Scientist: The site mixes greasy leucines and aromatic rings with charged side chains of both signs. How does a nanobody cover the nonpolar parts without leaving a charge short of water or a partner? The target is a LytTR family DNA-binding domain-containing protein from an unclassified Bifidobacterium, or possibly one domain of it.

Target sequence: MNVDFQSDSDLRNDQIRVVVHAAKPTGEVTRLLRGIAALEQEVSSIVSVQSGGRLEVVRKNDIVAIEIDGELLLLKIFDSDAQQYRDNASAEPASEEPVSSPRIRTLAIKDGLAHFAKCLSKADFVRVSRQVIINLRYLQSLEISYSGNMMAKLSGGVTETVSRHYVTNLRKLLGA

Starting nanobody: EVQLVESGGGLVQAGGSLRLSCVASGIIIAVTEIAWYRQPPGNERDWVATIKRDKIKYADSVKGRFTVSRDNAKNTLYLQMNSLEPEDTATYYCWDEPLRIWGQGTLVTVSS

Modelled complex:
Amino acid sequence: MNVDFQSDSDLRNDQIRVVVHAAKPTGEVTRLLRGIAALEQEVSSIVSVQSGGRLEVVRKNDIVAIEIDGELLLLKIFDSDAQQYRDNASAEPASEEPVSSPRIRTLAIKDGLAHFAKCLSKADFVRVSRQVIINLRYLQSLEISYSGNMMAKLSGGVTETVSRHYVTNLRKLLGA
Amino acid sequence: EVQLVESGGGLVQAGGSLRLSCVASGIIIAVTEIAWYRQPPGNERDWVATIKRDKIKYADSVKGRFTVSRDNAKNTLYLQMNSLEPEDTATYYCWDEPLRIWGQGTLVTVSS
């Protein structure tokens, strides 16, 4: 089996076209096509970002919240591997940190909120203010605030203010 | 703290039906990605079905016999199991994909 790459300027930057050339549509060809489709799904589930001079690969589903901070976006990321590190090392180090968020890490990237959000699922990622997008998969509760705002509590101790102009849409998405 | 608690398991004759429940706290069933798995005696856990908002997927082995539903007001996920066969005997678990958390499981035994 030969595998080649060819550039195609007619494709969008987020498109890949795969062509399998074979004499006949055998069971092996079918298995190969299924494998390629499974790989595409896996690739579309991640995003590469530049942070601190490093290229970081992030699972989209691990992003808990996104905040604007000046010209940067702060990505709050659930660290699914942090649990194993604690089980291995010492039972005590995590308890000394502020609450922490030993399961949440933050990446700072140079991007606009609307631009970065284009790569995210609109079913899961919802805007809750001009400065904040949250991932509904991590939402634990909404608490009332006095100014018509609400407080969204997310996994890992992350909290975000839901601006009053966004509250109605958020409640609808939760099945109110 | 997040908790998933399954219930509704028991002994049932082949061809019968059961409905399992998974009550969640600390997550919102309406918006999470949550699944049913089962572990037959002496075997690994097998995927049964997943629900994410309004999209539901089933394993081929249960399609047409099992139905997933939820009650958002009770924060509860259901698995309706019909036309049960002895090979459906297993401990059934719910699983929250974002947090990677299992419930404690509920045993279903299908006798001939």

Colleague: Every effect on binding here is a prediction drawn from computed structures, and neither is measured. Numbering runs sequentially along each chain, not by an antibody scheme. Each round edits the reference, meaning the best design so far, and is judged against it.

Scientist: What does P98→N do in the binder's CDR3?

Colleague: It is predicted to weaken binding. The proline rests against target R137 and Y138, whereas the asparagine variant cannot be placed reliably. Losing the ring may cost both nonpolar contact and backbone rigidity, so proline stays.

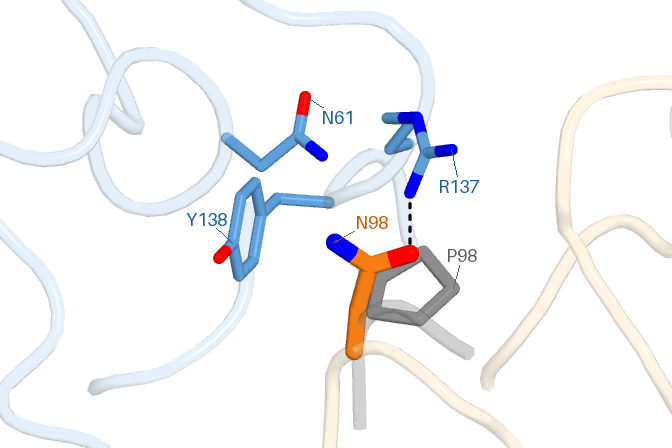
P98→N near target N61, R137 and Y138, with the old side chain gray, the new one orange and target residues blue. Here and below, any dashes link polar atoms that lie close in one sampled model; the description keeps to bonds found in a majority of the models.

Scientist: And P98→L, with a nonpolar side chain?

Colleague: That variant is a poorer predicted binder. The proline's fit against target R137 and Y138 gives way to an uncertain binding mode. Hydrophobicity alone apparently cannot replace proline, and the edit is dropped.

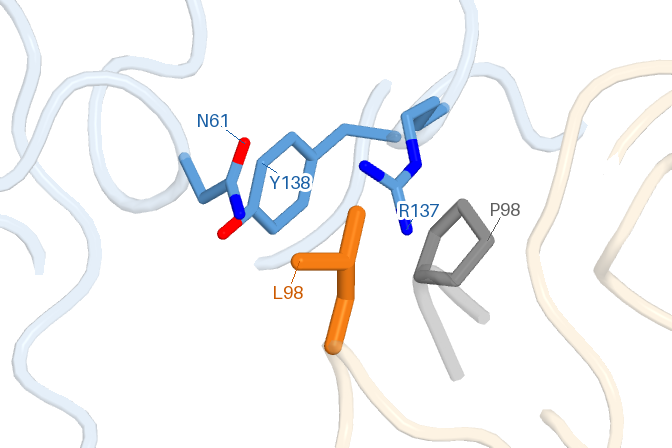
P98→L with target N61, R137 and Y138.

Scientist: How about I27→L in CDR1?

Colleague: Predicted binding is essentially unchanged. Either isomer only grazes target L139, which may be why moving the branch point matters so little. The reference keeps I27.

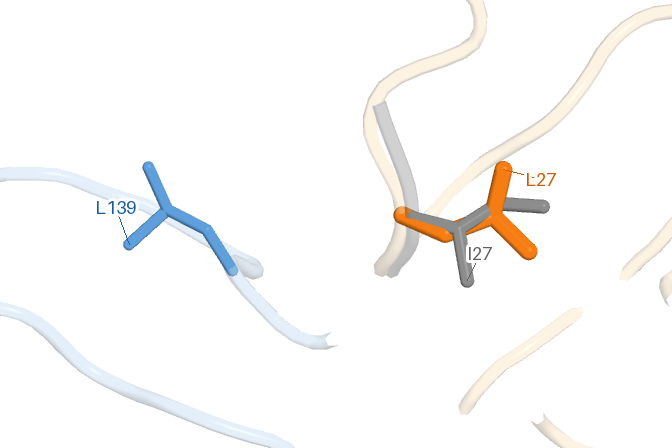
I27→L beside target L139, with the old binder laid onto the new pose.

Scientist: What happens next door with I28→N?

Colleague: It is predicted to impair binding. Binder I28 lies against target L139 and Q140, and with asparagine no dependable pose emerges. A polar amide is probably a poor substitute for hydrocarbon beside that leucine. Isoleucine is retained.

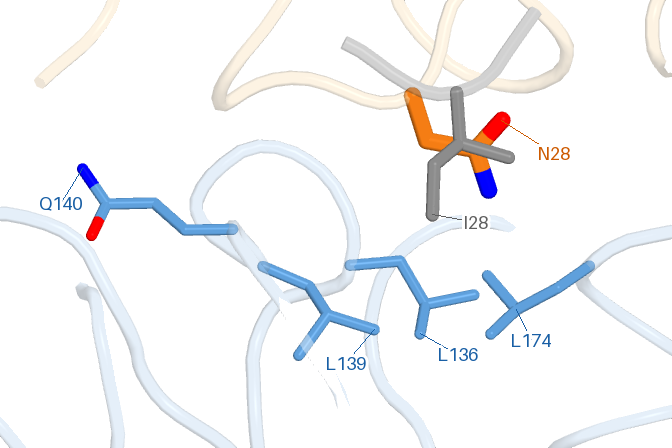
I28→N among target L136, L139, Q140 and L174.

Scientist: In CDR2, what comes of reversing a charge with R53→E?

Colleague: The variant is predicted to bind worse, so it is set aside. The arginine touches target A123, while the glutamate's contacts are too uncertain to describe. Repulsion from nearby target D124 is conceivable, but only a guess.

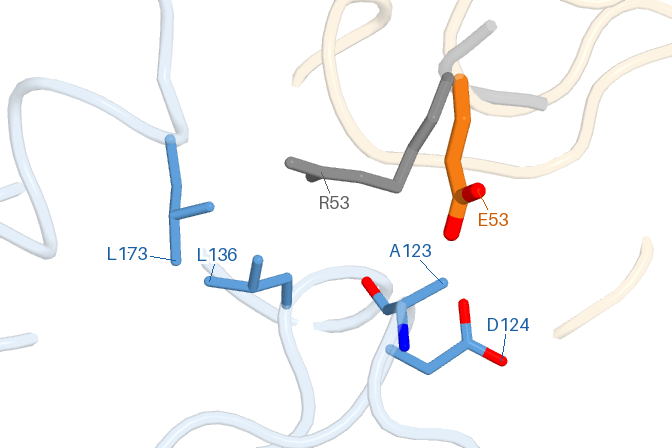
R53→E with target A123, D124, L136 and L173.

Scientist: And the uncharged R53→V?

Colleague: This is also predicted to weaken binding, again without a trustworthy pose. Repulsion cannot explain a loss with valine. Both replacements give up arginine's positive charge and its reach toward target A123, so either property may matter. R53 stays in the binder.

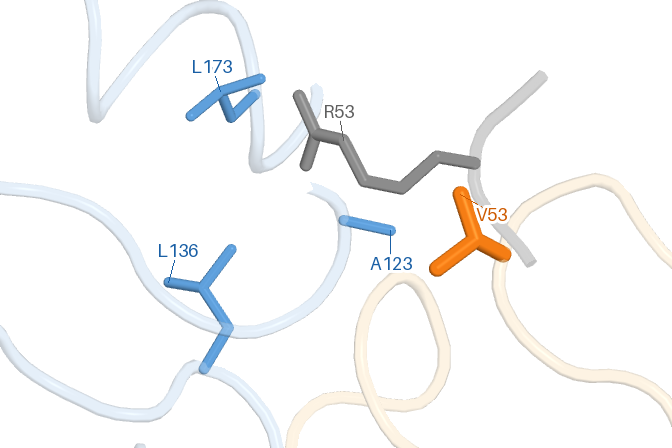
R53→V with target A123, L136 and L173.

Scientist: What about T32→E in CDR1?

Colleague: It makes a poorer predicted binder. The threonine only brushes target R137. Glutamate could in principle pair with that arginine, but the variant has no well-defined placement, and the contacts do not explain the loss. The starting design is still the reference.

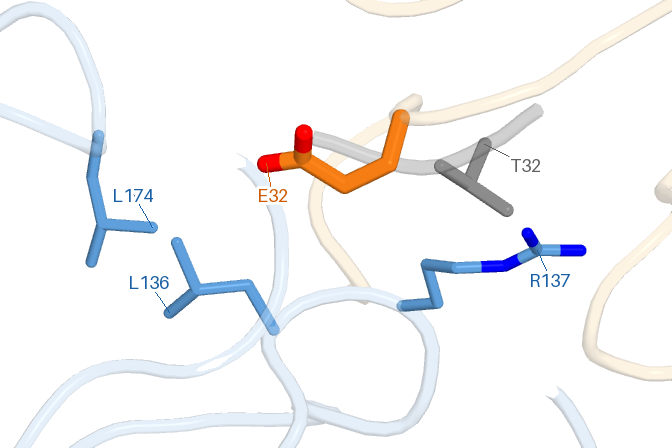
T32→E near target L136, R137 and L174, with the variant laid onto the earlier design's pose.

Scientist: How does K52→H in CDR2 fare?

Colleague: It is predicted to strengthen binding greatly, and this becomes the reference. The lysine forms a salt bridge with target D124 but holds its positive charge close to target R137. Histidine hydrogen-bonds to both and nestles against R137. Being mostly neutral, it plausibly satisfies these oppositely charged neighbours without repelling either. Binder R53 also gains a hydrogen bond to the backbone of target L173.

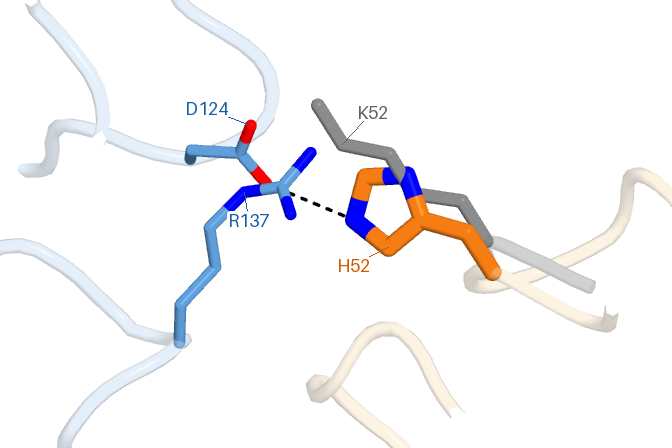
K52→H with target D124 and R137.

Scientist: With that histidine in place, what does L99→S do in CDR3?

Colleague: It is predicted to impair binding severely. The leucine sits against target F78 and Y138, while serine merely skims target P102 and S155. The pose shifts, bringing binder R100 onto F78 and away from the like charge of target R59. That apparently cannot repay the leucine's lost contact with the aromatic rings, and the edit is discarded.

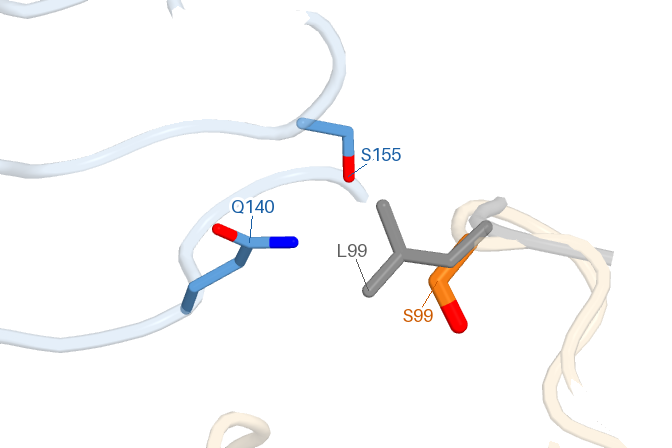
L99→S near target Q140 and S155, with the old binder laid onto the new pose.

Scientist: What is the effect of P98→Q?

Colleague: The variant is predicted to bind about equally well. Glutamine lies against target R137 and Y138 just as proline does, so the ring is not indispensable here. The asparagine and leucine variants lacked binder H52, which prevents a clean comparison with them. The reference keeps proline.

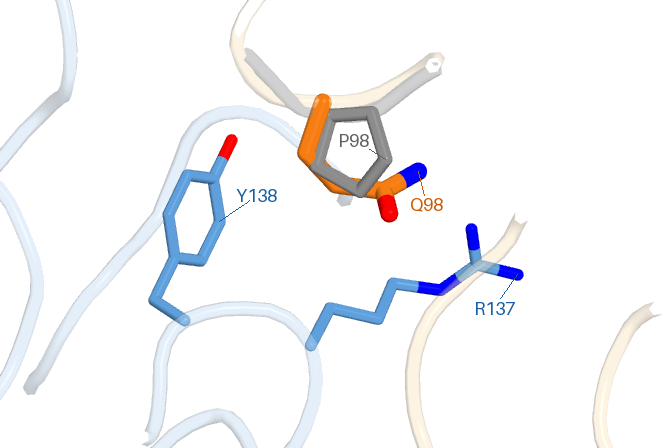
P98→Q with target R137 and Y138.

Scientist: And E33→Y in CDR1?

Colleague: That is a much poorer predicted binder. The glutamate makes a salt bridge with target R137, and the tyrosine variant finds no convincing position. Losing the charge pair is a likely cause, though the ring's bulk could contribute. Glutamate is kept.

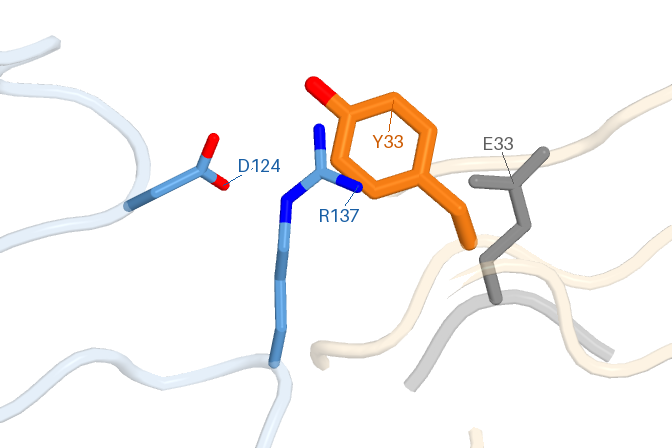
E33→Y with target D124 and R137.

Scientist: What does the aromatic edit L99→W give?

Colleague: It is predicted to weaken binding sharply, so leucine remains. Tryptophan touches and hydrogen-bonds to target S155, and binder E33 gains close contact with target R137. However, the leucine's contacts with target F78 and Y138 are gone. As with serine, leaving that aromatic patch may be the cost.

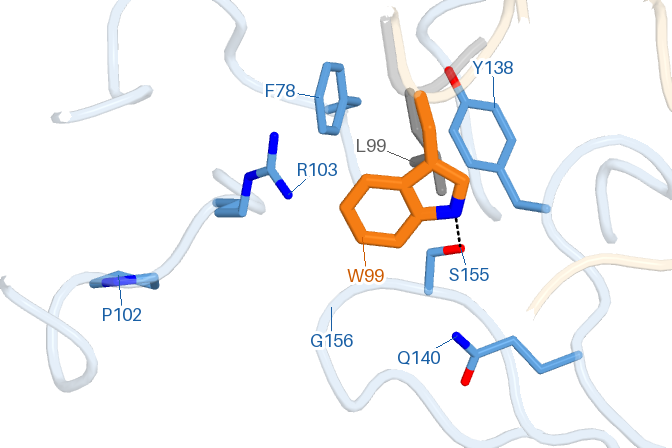
L99→W among target F78, P102, R103, Y138, Q140, S155 and G156.

Scientist: How about P98→E?

Colleague: The variant is predicted to bind far worse and is not kept. The contacts do not explain it: glutamate still touches target R137 and Y138 and adds a salt bridge to R137, while binder R53 gains one to target D124 in a shifted pose. Since the similarly shaped glutamine is tolerated, the charge is suspect, perhaps because stripping its water costs more than pairing returns.

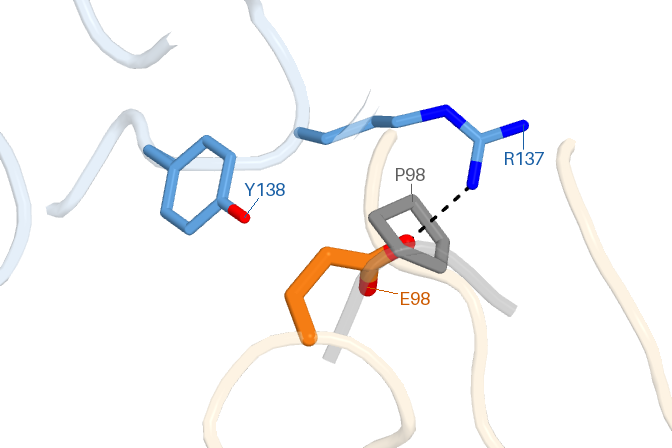
P98→E with target R137 and Y138.

Scientist: What happens with L99→R?

Colleague: It is predicted to improve binding, and joins H52 in the reference. The pose shifts, and arginine keeps contact with target F78 while hydrogen-bonding to target S155 and the backbone of target R137 and Y138. Its long stem and polar tip seem to let it add bonds without abandoning the aromatic patch, as serine and tryptophan do.

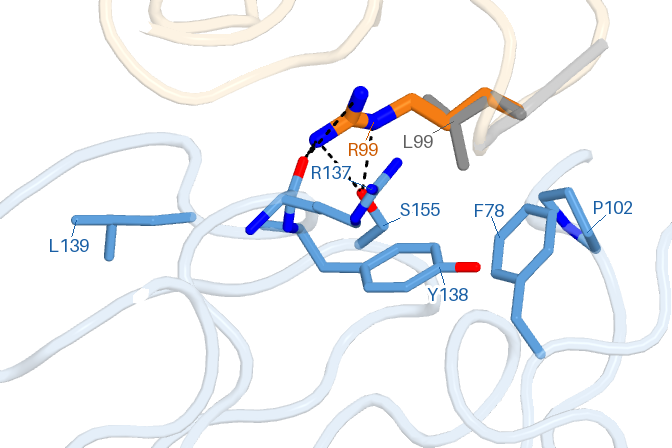
L99→R among target F78, P102, R137, Y138, L139 and S155.

Scientist: From there, what does R99→P do?

Colleague: It is predicted to impair binding heavily. Proline still touches target F78 but cannot donate the hydrogen bonds to target R137, Y138 and S155. As the pose moves, binder T32 meets R137 and binder E97 gains a backbone hydrogen bond to it. Touching F78 thus seems insufficient, and proline may also distort the loop. Arginine stays.

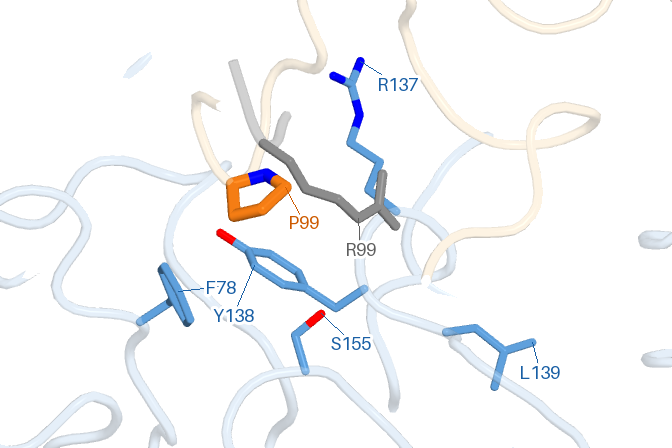
R99→P with target F78, R137, Y138, L139 and S155.

Scientist: What about R100→I, also in CDR3?

Colleague: It yields a poorer predicted binder. In the current reference, this arginine lies near the like charge of target R59, but it also forms a salt bridge with target D62 and touches and hydrogen-bonds to target S80. Isoleucine only grazes S80. Binder E97 gains a salt bridge with target R137, yet the lost polar contacts appear to matter more, and the edit is dropped.

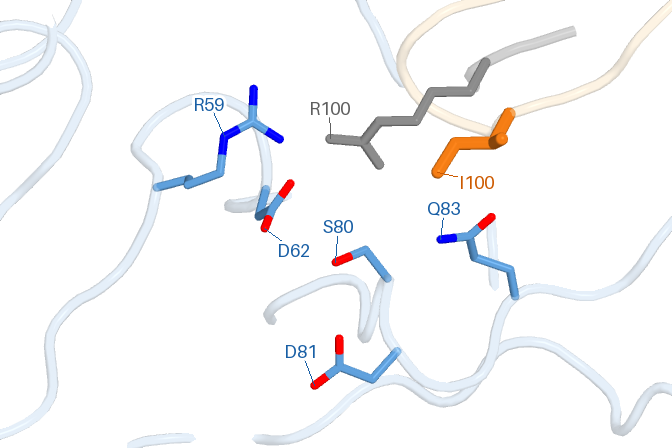
R100→I among target R59, D62, S80, D81 and Q83.

Scientist: And the charge reversal R100→D?

Colleague: It is predicted to weaken binding. Aspartate might seem a partner for target R59, but it holds no lasting contact with the target, and the bonds to target D62 and S80 disappear. Both replacements suggest that arginine's reach and bonding outweigh its awkward neighbour, so it remains.

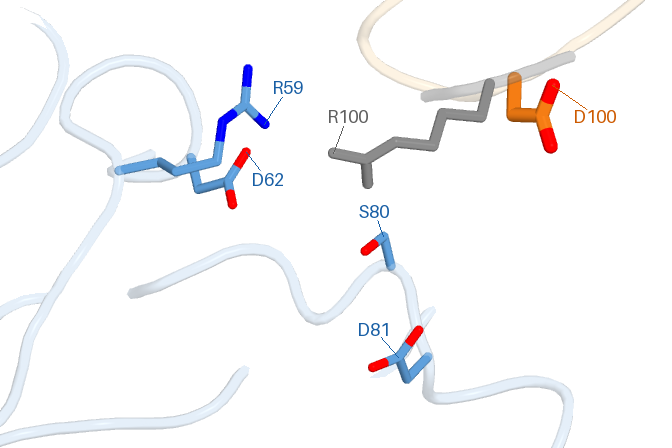
R100→D with target R59, D62, S80 and D81.

Scientist: How does V31→L in CDR1 fare?

Colleague: The variant is predicted to bind better and becomes the reference. Valine contacts target L136 and L174, whereas leucine, in a shifted pose, contacts target L139 and L174. The longer hydrocarbon probably fits this cluster of leucines more snugly.

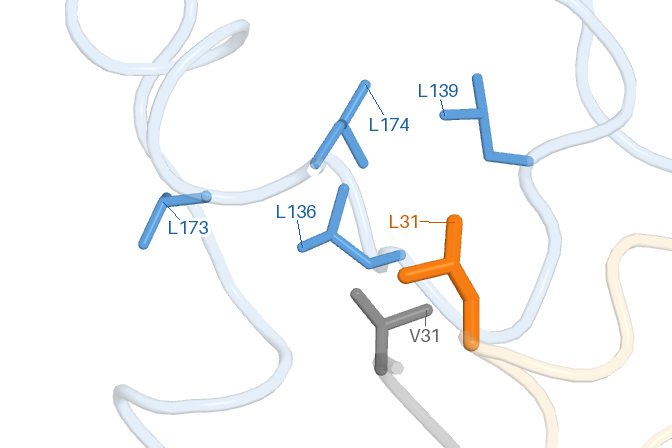
V31→L among target L136, L139, L173 and L174.

Scientist: Which design comes out best overall?

Colleague: The one carrying V31→L/K52→H/L99→R. It is predicted to bind far better than the starting nanobody, and its interface is modelled with confidence.

Final sequence: EVQLVESGGGLVQAGGSLRLSCVASGIIIALTEIAWYRQPPGNERDWVATIHRDKIKYADSVKGRFTVSRDNAKNTLYLQMNSLEPEDTATYYCWDEPRRIWGQGTLVTVSS

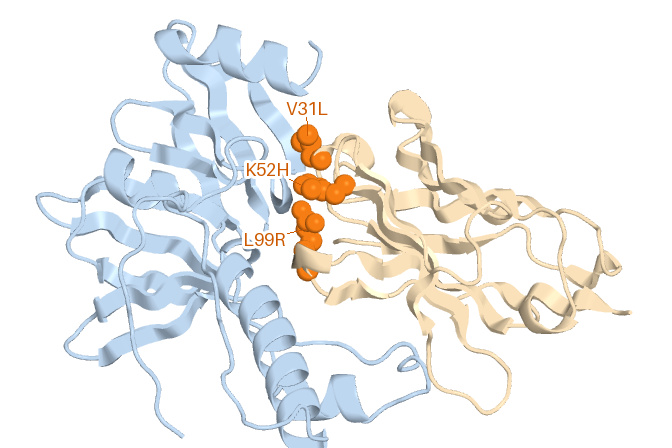
The whole final complex, with the target pale blue, the binder pale orange and the side chains of V31→L/K52→H/L99→R as orange spheres.

Scientist: So what does this target want from a binder?

Colleague: The predictions favor nonpolar side chains over the target's leucines, with binder I28 against target L139 and Q140, and binder L31 against target L139 and L174. Around target R137, they favor an acid at binder position 33 and a mostly neutral hydrogen-bonding residue at 52 that also serves target D124. Arginine is preferred at binder position 53, where it ends up bonded to the backbone of target A123.

In CDR3, they favor proline at 98 against target R137 and Y138, with glutamine tolerated alongside binder H52. Binder position 99 does best with arginine, which in the final model lies against target F78 and Y138 while bonding to target S155 and the R137 backbone. Another arginine at binder position 100 reaches target D62 and S80.

The predictions argue against acids at binder positions 32, 53, 98 and 100, against asparagine at 28, and against giving up the salt bridge at 33. At 99, they disfavor proline and side chains that leave the aromatic patch. Each charge needs weighing against all its neighbours, since predicted binding here can improve when a salt bridge is lost and worsen when one is gained.